Engineer: The target is the membrane-bound lysozyme inhibitor of C-type lysozyme from Yersinia enterocolitica.

Target sequence: CSLVQPKNETLHYQCGGTKLTVMQDNKQDKVSLVLDGKQLTLPQVRAASGAKYSDNHYTFWSKGNTAFVERDEKVIINDCRLLTTPNDSILQGEDR

Starting antibody Fv, numbered sequentially along each chain: VH: QVQLVQSGAEVKKPGASVKVSCKASGYSIQYHLIHWVRQAPGQGLEWMGYIFSYFEDIKYNEKFKGKATMTSDTSASTAYMELSSLRSDDTAVYYCARSRGPTDSLRYWGQGTTVTVSS VL: DIVMTQSPSTLSASVGDRVTITCKASQSIGGYLAWYQQKPGKAPKLLISDASDLKSGVPSRFSGSGSGTEFTLTISSLQPDDFATYFCQQIYSAPLTFGQGTKLEIK

Modelled complex:
């Protein structure tokens, strides 16, 4: 059996003038991202709205195509929109 | 430091409306849920709903749907709750509150706004 | 709606006493429960999140325990500052209901 792991998804956000890459681990309910050269892994926590991932210092909070990042109760990355143009599932392409 | 400062006490007649404000400092209100909680005189706390402006998400306790309208002005860092068609049993202290960290527990509270409805 | 029932409604105690307040949920809420303290004329103050996580700045004589449907708040040695009303709140599912409160009075 090779039901080894759910596929990790790489999510690309445009956050104003900055890009944010988020690696989503759907099996373990975690996200990973790099900020200031640091690898962060944030477990999912319960939220009334959206999907929230936090390690008590950093929070990545998303809903639909939007997201933001908070550090110690200060928003450090905002105005994020998920990039949904050709690079989403890019290697699949259309069956031609 | 996160602070929530609410508008002052209001005295209203039955049938009127009132709009309570909740101004946040120390963060922008749009990035967290702003909850509203009611406390009638000598009574317990009652959750009314929340607004999460960034995600355009508003949830009302069914008991207050149609009575309360929650809005926000992110440029003023202010949340609002309007109560319509006031009755004497709407007399209460109304609080705004915000969660902190990974939980939805209400860490930050406004000082409360007393609304008195009397004939 | 999830009903939160606190007991007792009023509790008289003396400085130095150990006090226990209980909160029962009408269905399982896991560990998603908060405890608040409220003094007259003031907003509630968060004491404990997630059933047992004592918030910074809250004296260590306060503790919370429980999961599922039954929860307790304990004050190990009552101080004059602790005379107040205490509320539990389930933070599991909207509407995010509170218990009716427990008034802790000086004996």
């Amino acid at each position: 059996c090779s039901l080894v792991q759910p596929k990790n998804e790489t999510l690309h956000y445009q956050c104003g003038g900055t890009k944010l890459t988020v690696m989503q681990d759907n099996k373990q309910d975690k996200v990973s991202l790099v900020l200031d050269g640091k690898q962060l892994t944030l477990p999912q926590v319960r939220a009334a709205s959206g999907a929230k991932y936090s390690d008590n210092h950093y929070t990545f909070w998303s809903k639909g195509n939007t997201a933001f990042v908070e550090r110690d109760e200060k928003v450090i990355i905002n105005d994020c929109r998920l990039l949904t143009t050709p690079n989403d599932s890019i290697l699949q392409g259309e069956d031609r | 430091q996160v602070q929530l400062v609410q508008s002052g006490a209001e005295v209203k007649k039955p049938g009127a409306s009132v709009k309570v404000s909740c101004k946040a400092s120390g963060y922008s209100i749009q990035y967290h849920l702003i909850h509203w909680v009611r406390q009638a005189p000598g009574q317990g706390l009652e959750w009314m709903g929340y607004i999460f402006s960034y995600f355009e998400d508003i949830k009302y306790n069914e008991k207050f749907k149609g009575k309360a309208t929650m809005t926000s002005d992110t440029s003023a860092s202010t949340a609002y709750m309007e109560l319509s068609s006031l009755r004497s049993d709407d007399t209460a202290v109304y609080y705004c509150a915000r969660s902190r960290g990974p939980t939805d527990s209400l860490r930050y509270w406004g000082q409360g706004t007393t609304v008195t409805v009397s004939s | 709606d999830i009903v939160m029932t606190q007991s007792p409604s009023t509790l008289s105690a003396s400085v130095g006493d150990r006090v226990t307040i209980t909160c029962k949920a009408s269905q399982s809420i896991g560990g998603y429960l908060a405890w608040y303290q409220q003094k007259p004329g003031k907003a509630p103050k968060l004491l404990i999140s997630d059933a047992s996580d004592l918030k910074s700045g809250v004296p260590s004589r306060f503790s919370g325990s429980g999961s599922g449907t039954e929860f307790t708040l304990t004050i190990s040695s009552l101080q004059p500052d602790d005379f107040a009303t205490y509320f539990c709140q389930q933070i599991y599912s909207a509407p995010l209901t509170f218990g009716q409160g427990t008034k802790l009075e000086i004996k």

Analyst: All structures and outcomes here are computed predictions, with no experimental measurement behind them.

Engineer: The first step combines H:F52I, H:F55W and H:G101A, where H: and L: mark the heavy and light chains and target residues go unprefixed. What happens?

Analyst: Both phenylalanines rest against Trp61 and Phe68, and the H:Gly101 backbone hydrogen-bonds to Lys52. The combination is predicted to weaken binding greatly. No reliable pose emerges, so lost aromatic packing is only a possible cause. The starting design remains the parent sequence.

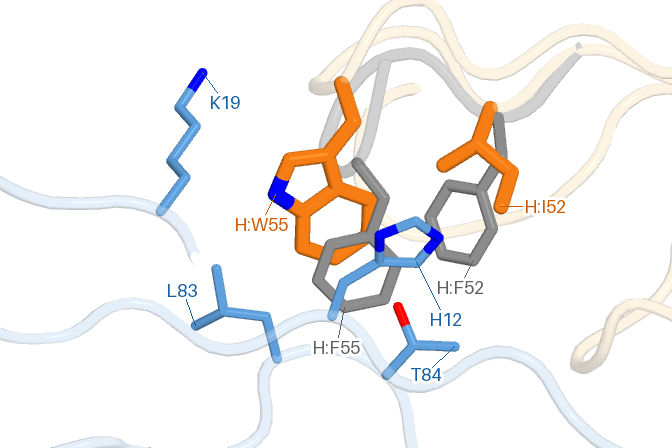
H:F55W and H:F52I near His12, Lys19, Leu83 and Thr84, with the old binder overlaid on the new pose, old side chains gray, new ones orange and target residues blue. Dashes in these pictures mark polar contacts in a single prediction; the text counts only contacts that most of the models share.

Engineer: What about H:H32R with H:D104P?

Analyst: H:His32 hydrogen-bonds to Glu70, and H:Asp104 to the Ala48 backbone. This variant is a far poorer predicted binder and is dropped. Its placement is too uncertain for contacts to explain why.

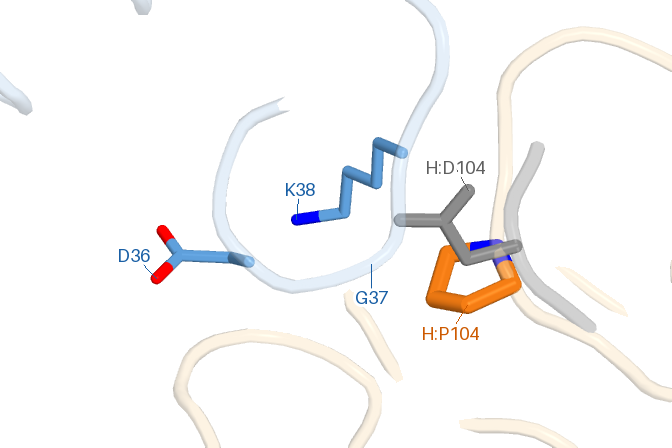
H:D104P near Asp36, Gly37 and Lys38, with the old binder overlaid on the new pose.

Engineer: And H:Y31F with H:R100S?

Analyst: H:Tyr31 lies against Phe68, Val75 and Asn78, hydrogen-bonding to the last, while H:Arg100 forms a salt bridge with Glu73. The modelled interface improves slightly, and both mutations are kept. H:Phe31 retains the packing, and H:Ser100 only grazes Lys52 and Glu73. The hydroxyl and salt bridge seem dispensable, though the gain itself is unexplained.

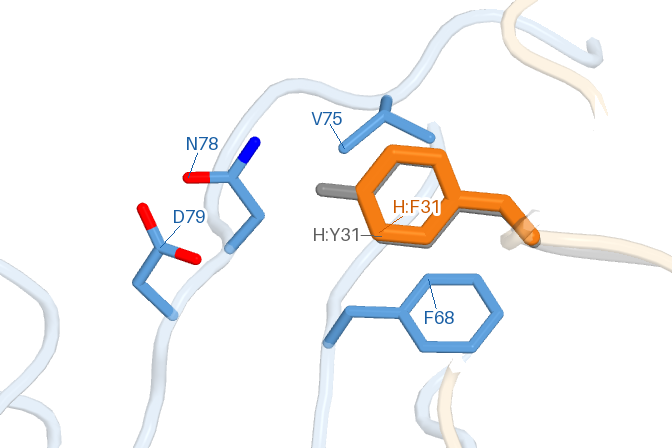
H:Y31F beside Phe68, Val75, Asn78 and Asp79.

Engineer: How do H:G101H and L:G30N fare?

Analyst: H:Gly101, in CDR-H3, offers only its backbone bond to Lys52, and L:Gly30 has no stable contact. The pair is predicted to strengthen binding and joins the parent sequence. H:His101 meets Thr59, Trp61, Glu70 and Glu73, hydrogen-bonding to Glu70, while the H:Pro102 backbone takes over Lys52. Since L:Asn30 stays unengaged, the histidine's added reach is the likelier cause.

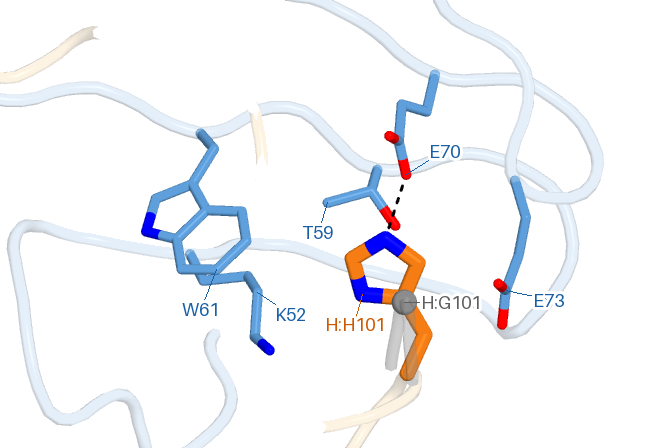
H:G101H among Lys52, Thr59, Trp61, Glu70 and Glu73.

Engineer: What comes of H:P102D, H:D104L and L:I91D?

Analyst: H:Pro102 holds that Lys52 bond, H:Asp104 contacts Ala47 and bonds to Ala48, and L:Ile91 skims Arg46. The set is predicted to be harmless but no help, so it is not kept. L:Asp91 gains a salt bridge to Arg46, and H:Leu104 touches Arg46 and Ala47. Lost hydrogen bonds, including those to Ala48 and Glu70, may cancel these gains.

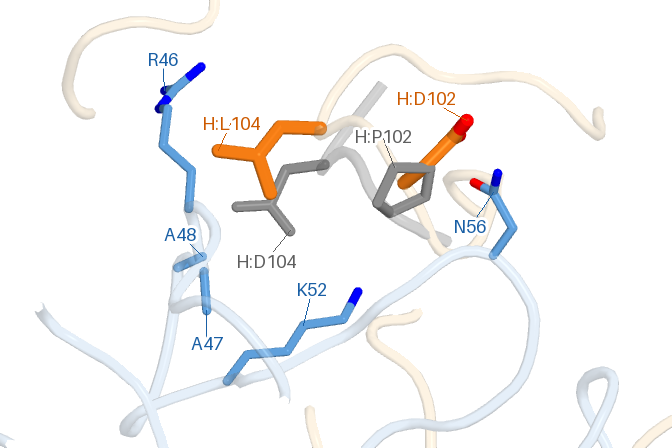
H:D104L and H:P102D with Arg46, Ala47, Ala48 and Lys52.

Engineer: And H:H101R with L:Y92D?

Analyst: H:His101 sits against Trp61 and the glutamates, while L:Tyr92 leans on Arg46 and bonds to it through its backbone. The mutations are predicted to diminish binding sharply and are discarded. The charges look complementary, but there is no dependable pose to interpret.

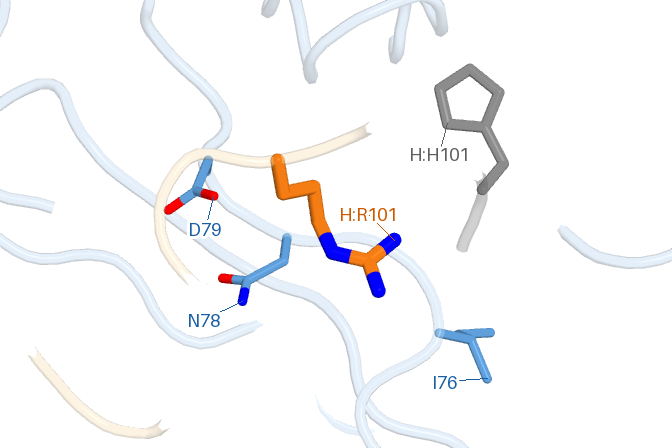
H:H101R near Ile76, Asn78 and Asp79, with the old binder overlaid on the new pose.

Engineer: What does H:H32R do alongside H:L33E?

Analyst: In CDR-H1, H:His32 bonds to Glu70 and H:Leu33 touches Trp61. This is a better predicted binder and becomes the parent sequence. H:Arg32 lies against Trp61 and forms a salt bridge with Glu70, which loses its bond to H:His101. H:Glu33 hydrogen-bonds to the Ser49 backbone. Arginine plausibly suits an aromatic ring beside an acid, though either mutation could contribute. Its earlier showing with H:D104P evidently depends on context.

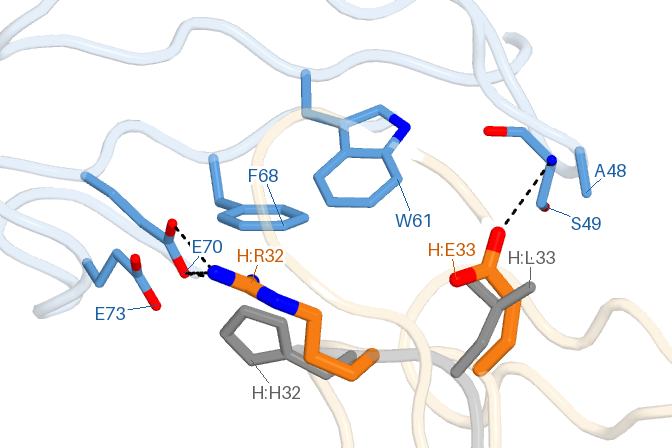
H:H32R and H:L33E with Ser49, Trp61, Glu70 and Glu73.

Engineer: What about L:I29V and L:A94S?

Analyst: Neither original residue consistently reaches the target. Predicted binding is essentially unchanged, and the parent sequence stands. The replacements make no lasting contact either, which probably explains it.

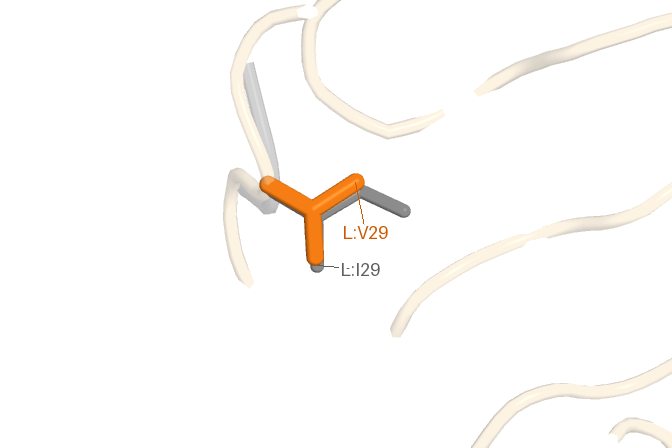
L:I29V, with no target residue near enough to draw.

Engineer: And H:E33P with H:H101Y?

Analyst: H:Glu33 bonds to Ser49, and H:His101 now rests on Glu73. The modelled interface deteriorates, so neither is retained. H:Tyr101 hydrogen-bonds to Ser54, Asp55 and Glu73, but H:Pro33 loses the Ser49 bond, and H:Lys59 approaches Lys63. Repulsion between those lysines may contribute, although the mutations' effects cannot be separated.

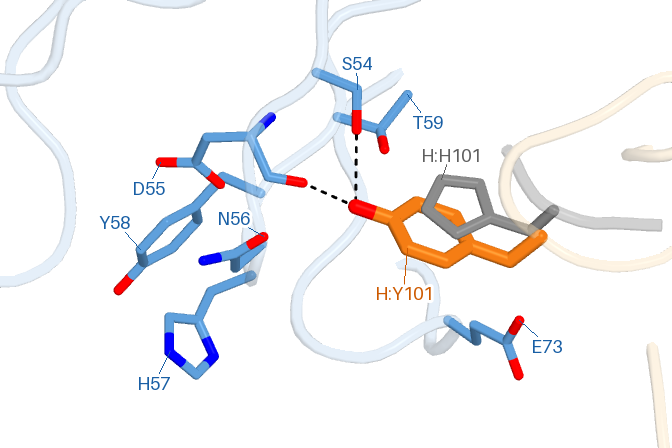
H:H101Y near Ser54, Asp55, Thr59 and Glu73.

Engineer: How about H:Y54S and L:Y92Q?

Analyst: H:Tyr54, in CDR-H2, covers Ala67 and Phe68 and hydrogen-bonds to the backbones of Ala67, Asp79 and Cys80. L:Tyr92 bonds to Arg46. This step is predicted to be very harmful and is rejected. L:Gln92 preserves the backbone bond, whereas H:Ser54 merely brushes Phe68. Serine is probably too short to put its hydroxyl where tyrosine does.

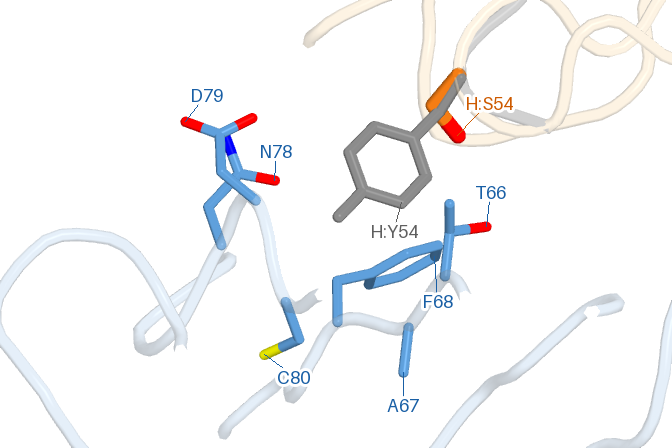
H:Y54S with Ala67, Phe68, Asp79 and Cys80.

Engineer: What follows from H:F52M, H:D57T and L:Y32Q?

Analyst: H:Phe52 contacts Ser49, Trp61 and Phe68, H:Asp57 bonds to Ser49 and pairs with Lys63, and L:Tyr32 flanks Arg46. The trio is predicted to weaken binding and is set aside. H:Met52 still meets both rings and L:Gln32 bonds to Arg46, but H:Thr57 offers Lys63 only a neutral hydrogen bond. Losing the salt bridge or the flat phenyl ring could be the cost.

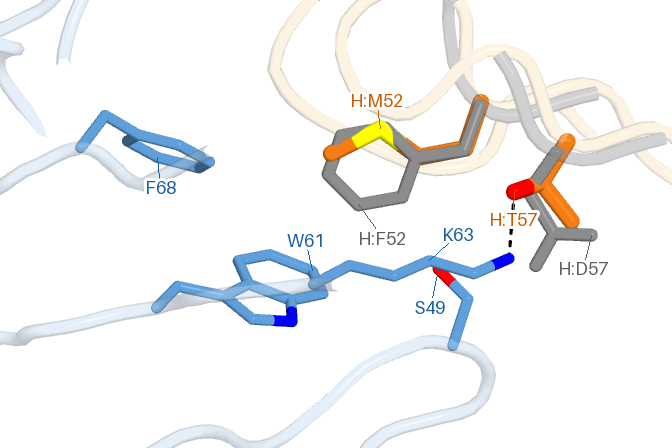
H:F52M and H:D57T with Ser49, Trp61, Lys63 and Phe68.

Engineer: And H:F31A with H:P102D?

Analyst: H:Phe31 spans Phe68, Val75 and Asn78, and the H:Pro102 backbone bonds to Lys52. The modelled interface deteriorates severely, leaving the parent sequence in place. H:Ala31 reaches only Phe68, and H:Asp102 loses the Lys52 bond. Uncovering that largely hydrophobic patch is probably part of the reason.

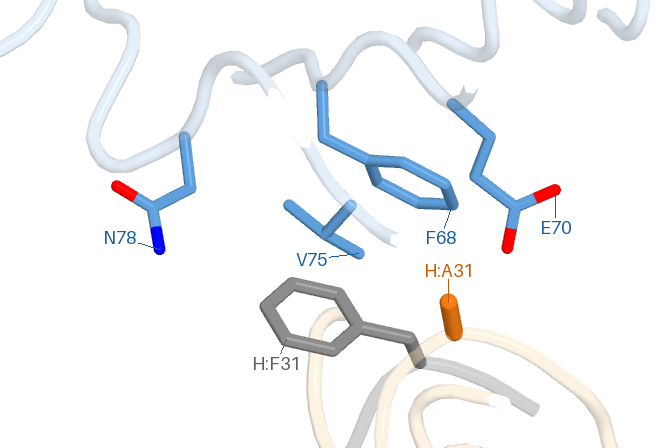
H:F31A beside Phe68, Glu70, Val75 and Asn78.

Engineer: What about H:F52R, H:D104L and L:A94L?

Analyst: H:Phe52 sits on Trp61 and Phe68, H:Asp104 on Ala47 and Ala48, and L:Ala94 has no regular partner. The result is a much poorer predicted binder, which is not carried forward. H:Leu104 keeps the alanine contacts and L:Leu94 scarcely reaches Ala48. H:Arg52 bonds to Ser49 but loses Phe68, and like charges approach Lys52 and Lys63. A cation may fit badly on this lysine-flanked aromatic patch.

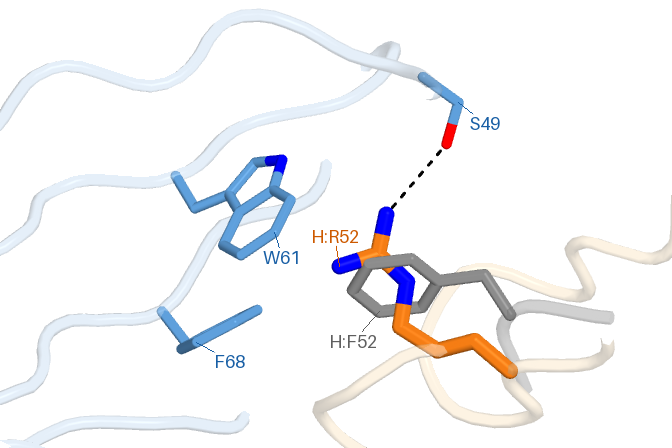
H:F52R with Ser49, Trp61 and Phe68.

Engineer: How do H:Y50I and L:Y32L fare?

Analyst: H:Tyr50 lies along Ala48 and Ser49, bonding to the Ala48 backbone, and L:Tyr32 touches Arg46. The pair is predicted to diminish binding and is dropped. H:Ile50 still meets Ala48 and L:Leu32 meets Arg46, but isoleucine has no hydroxyl to bond with. That may matter, as may the accompanying loss of the salt bridge from H:Asp57 to Lys63.

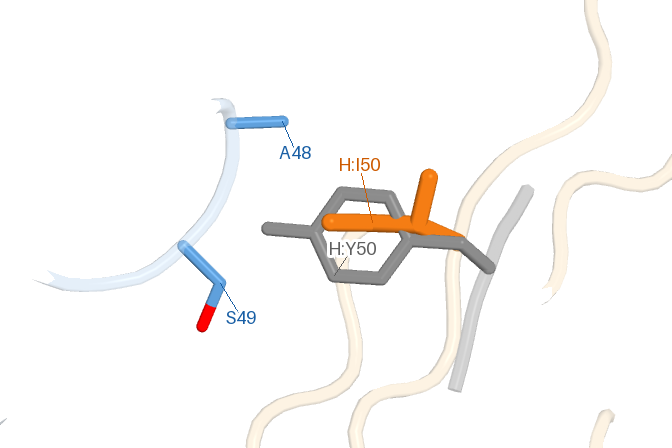
H:Y50I beside Ala48 and Ser49.

Engineer: And H:E33P, H:D104L and L:G31K?

Analyst: H:Glu33 and H:Asp104 bond to the backbones of Ser49 and Ala48 respectively, while L:Gly31 makes no persistent contact. Together the mutations are predicted to boost binding, and all are kept. H:Leu104 rests on Ala47 and Ala48, H:Pro33 grazes Ala48 and Trp61, and L:Lys31 stays unengaged. Removing carboxylates may lower the cost of shedding water. However, both heavy-chain mutations also appear in rejected steps, so only the combination earns credit.

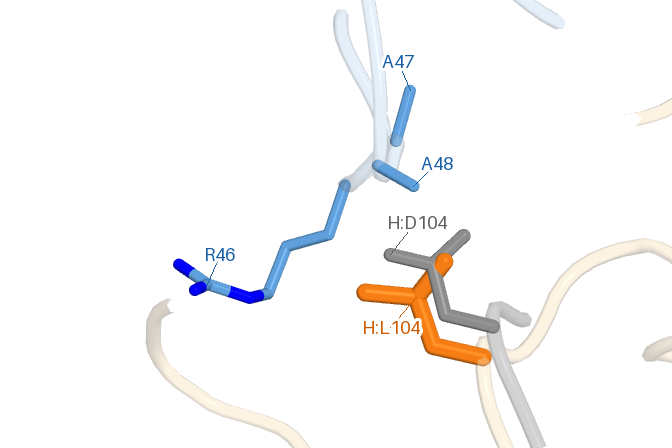
H:D104L with Arg46, Ala47 and Ala48.

Engineer: Which design is best overall?

Analyst: This last one, a far better predicted binder than the start, with a confidently modelled interface. It carries H:Y31F, H:H32R, H:L33P, H:R100S, H:G101H, H:D104L, L:G30N and L:G31K.

Final sequence: VH: QVQLVQSGAEVKKPGASVKVSCKASGYSIQFRPIHWVRQAPGQGLEWMGYIFSYFEDIKYNEKFKGKATMTSDTSASTAYMELSSLRSDDTAVYYCARSSHPTLSLRYWGQGTTVTVSS VL: DIVMTQSPSTLSASVGDRVTITCKASQSINKYLAWYQQKPGKAPKLLISDASDLKSGVPSRFSGSGSGTEFTLTISSLQPDDFATYFCQQIYSAPLTFGQGTKLEIK

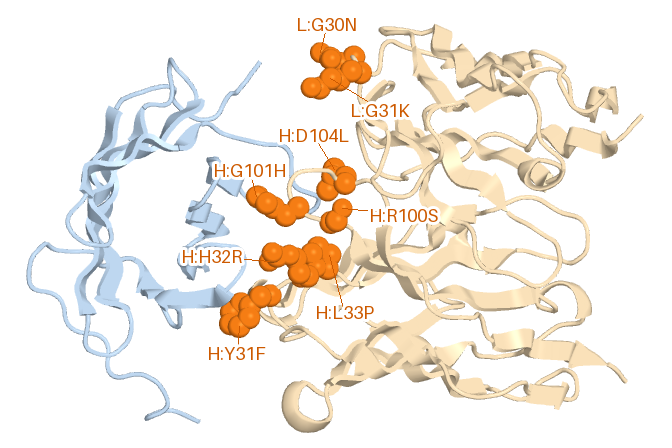
The whole final complex, with the target pale blue, the binder pale orange and side chains differing from the start as orange spheres.

Engineer: So what does this target want from a binder?

Analyst: The predictions favor aromatic rings around Trp61 and Phe68, supplied by H:Phe31, H:Phe52 and H:Phe55, plus H:Tyr50 and H:Tyr54, whose hydroxyls reach the target's backbone. They favor matching charges nearby, with H:Arg32 facing Glu70 and Glu73, and H:Asp57 facing Lys63. H:His101 provides a compact polar ring that ends up bonding to Lys52 and Ser54. The target's loop accepts nonpolar H:Leu104 at Ala47 and Ala48, while L:Tyr32 and the L:Tyr92 backbone hold Arg46.

They disfavor combinations that shrink those aromatics, remove the charge of H:Asp57, or replace H:Phe52 or H:His101 with arginine. Because every step changes several residues, each single-position preference remains an inference.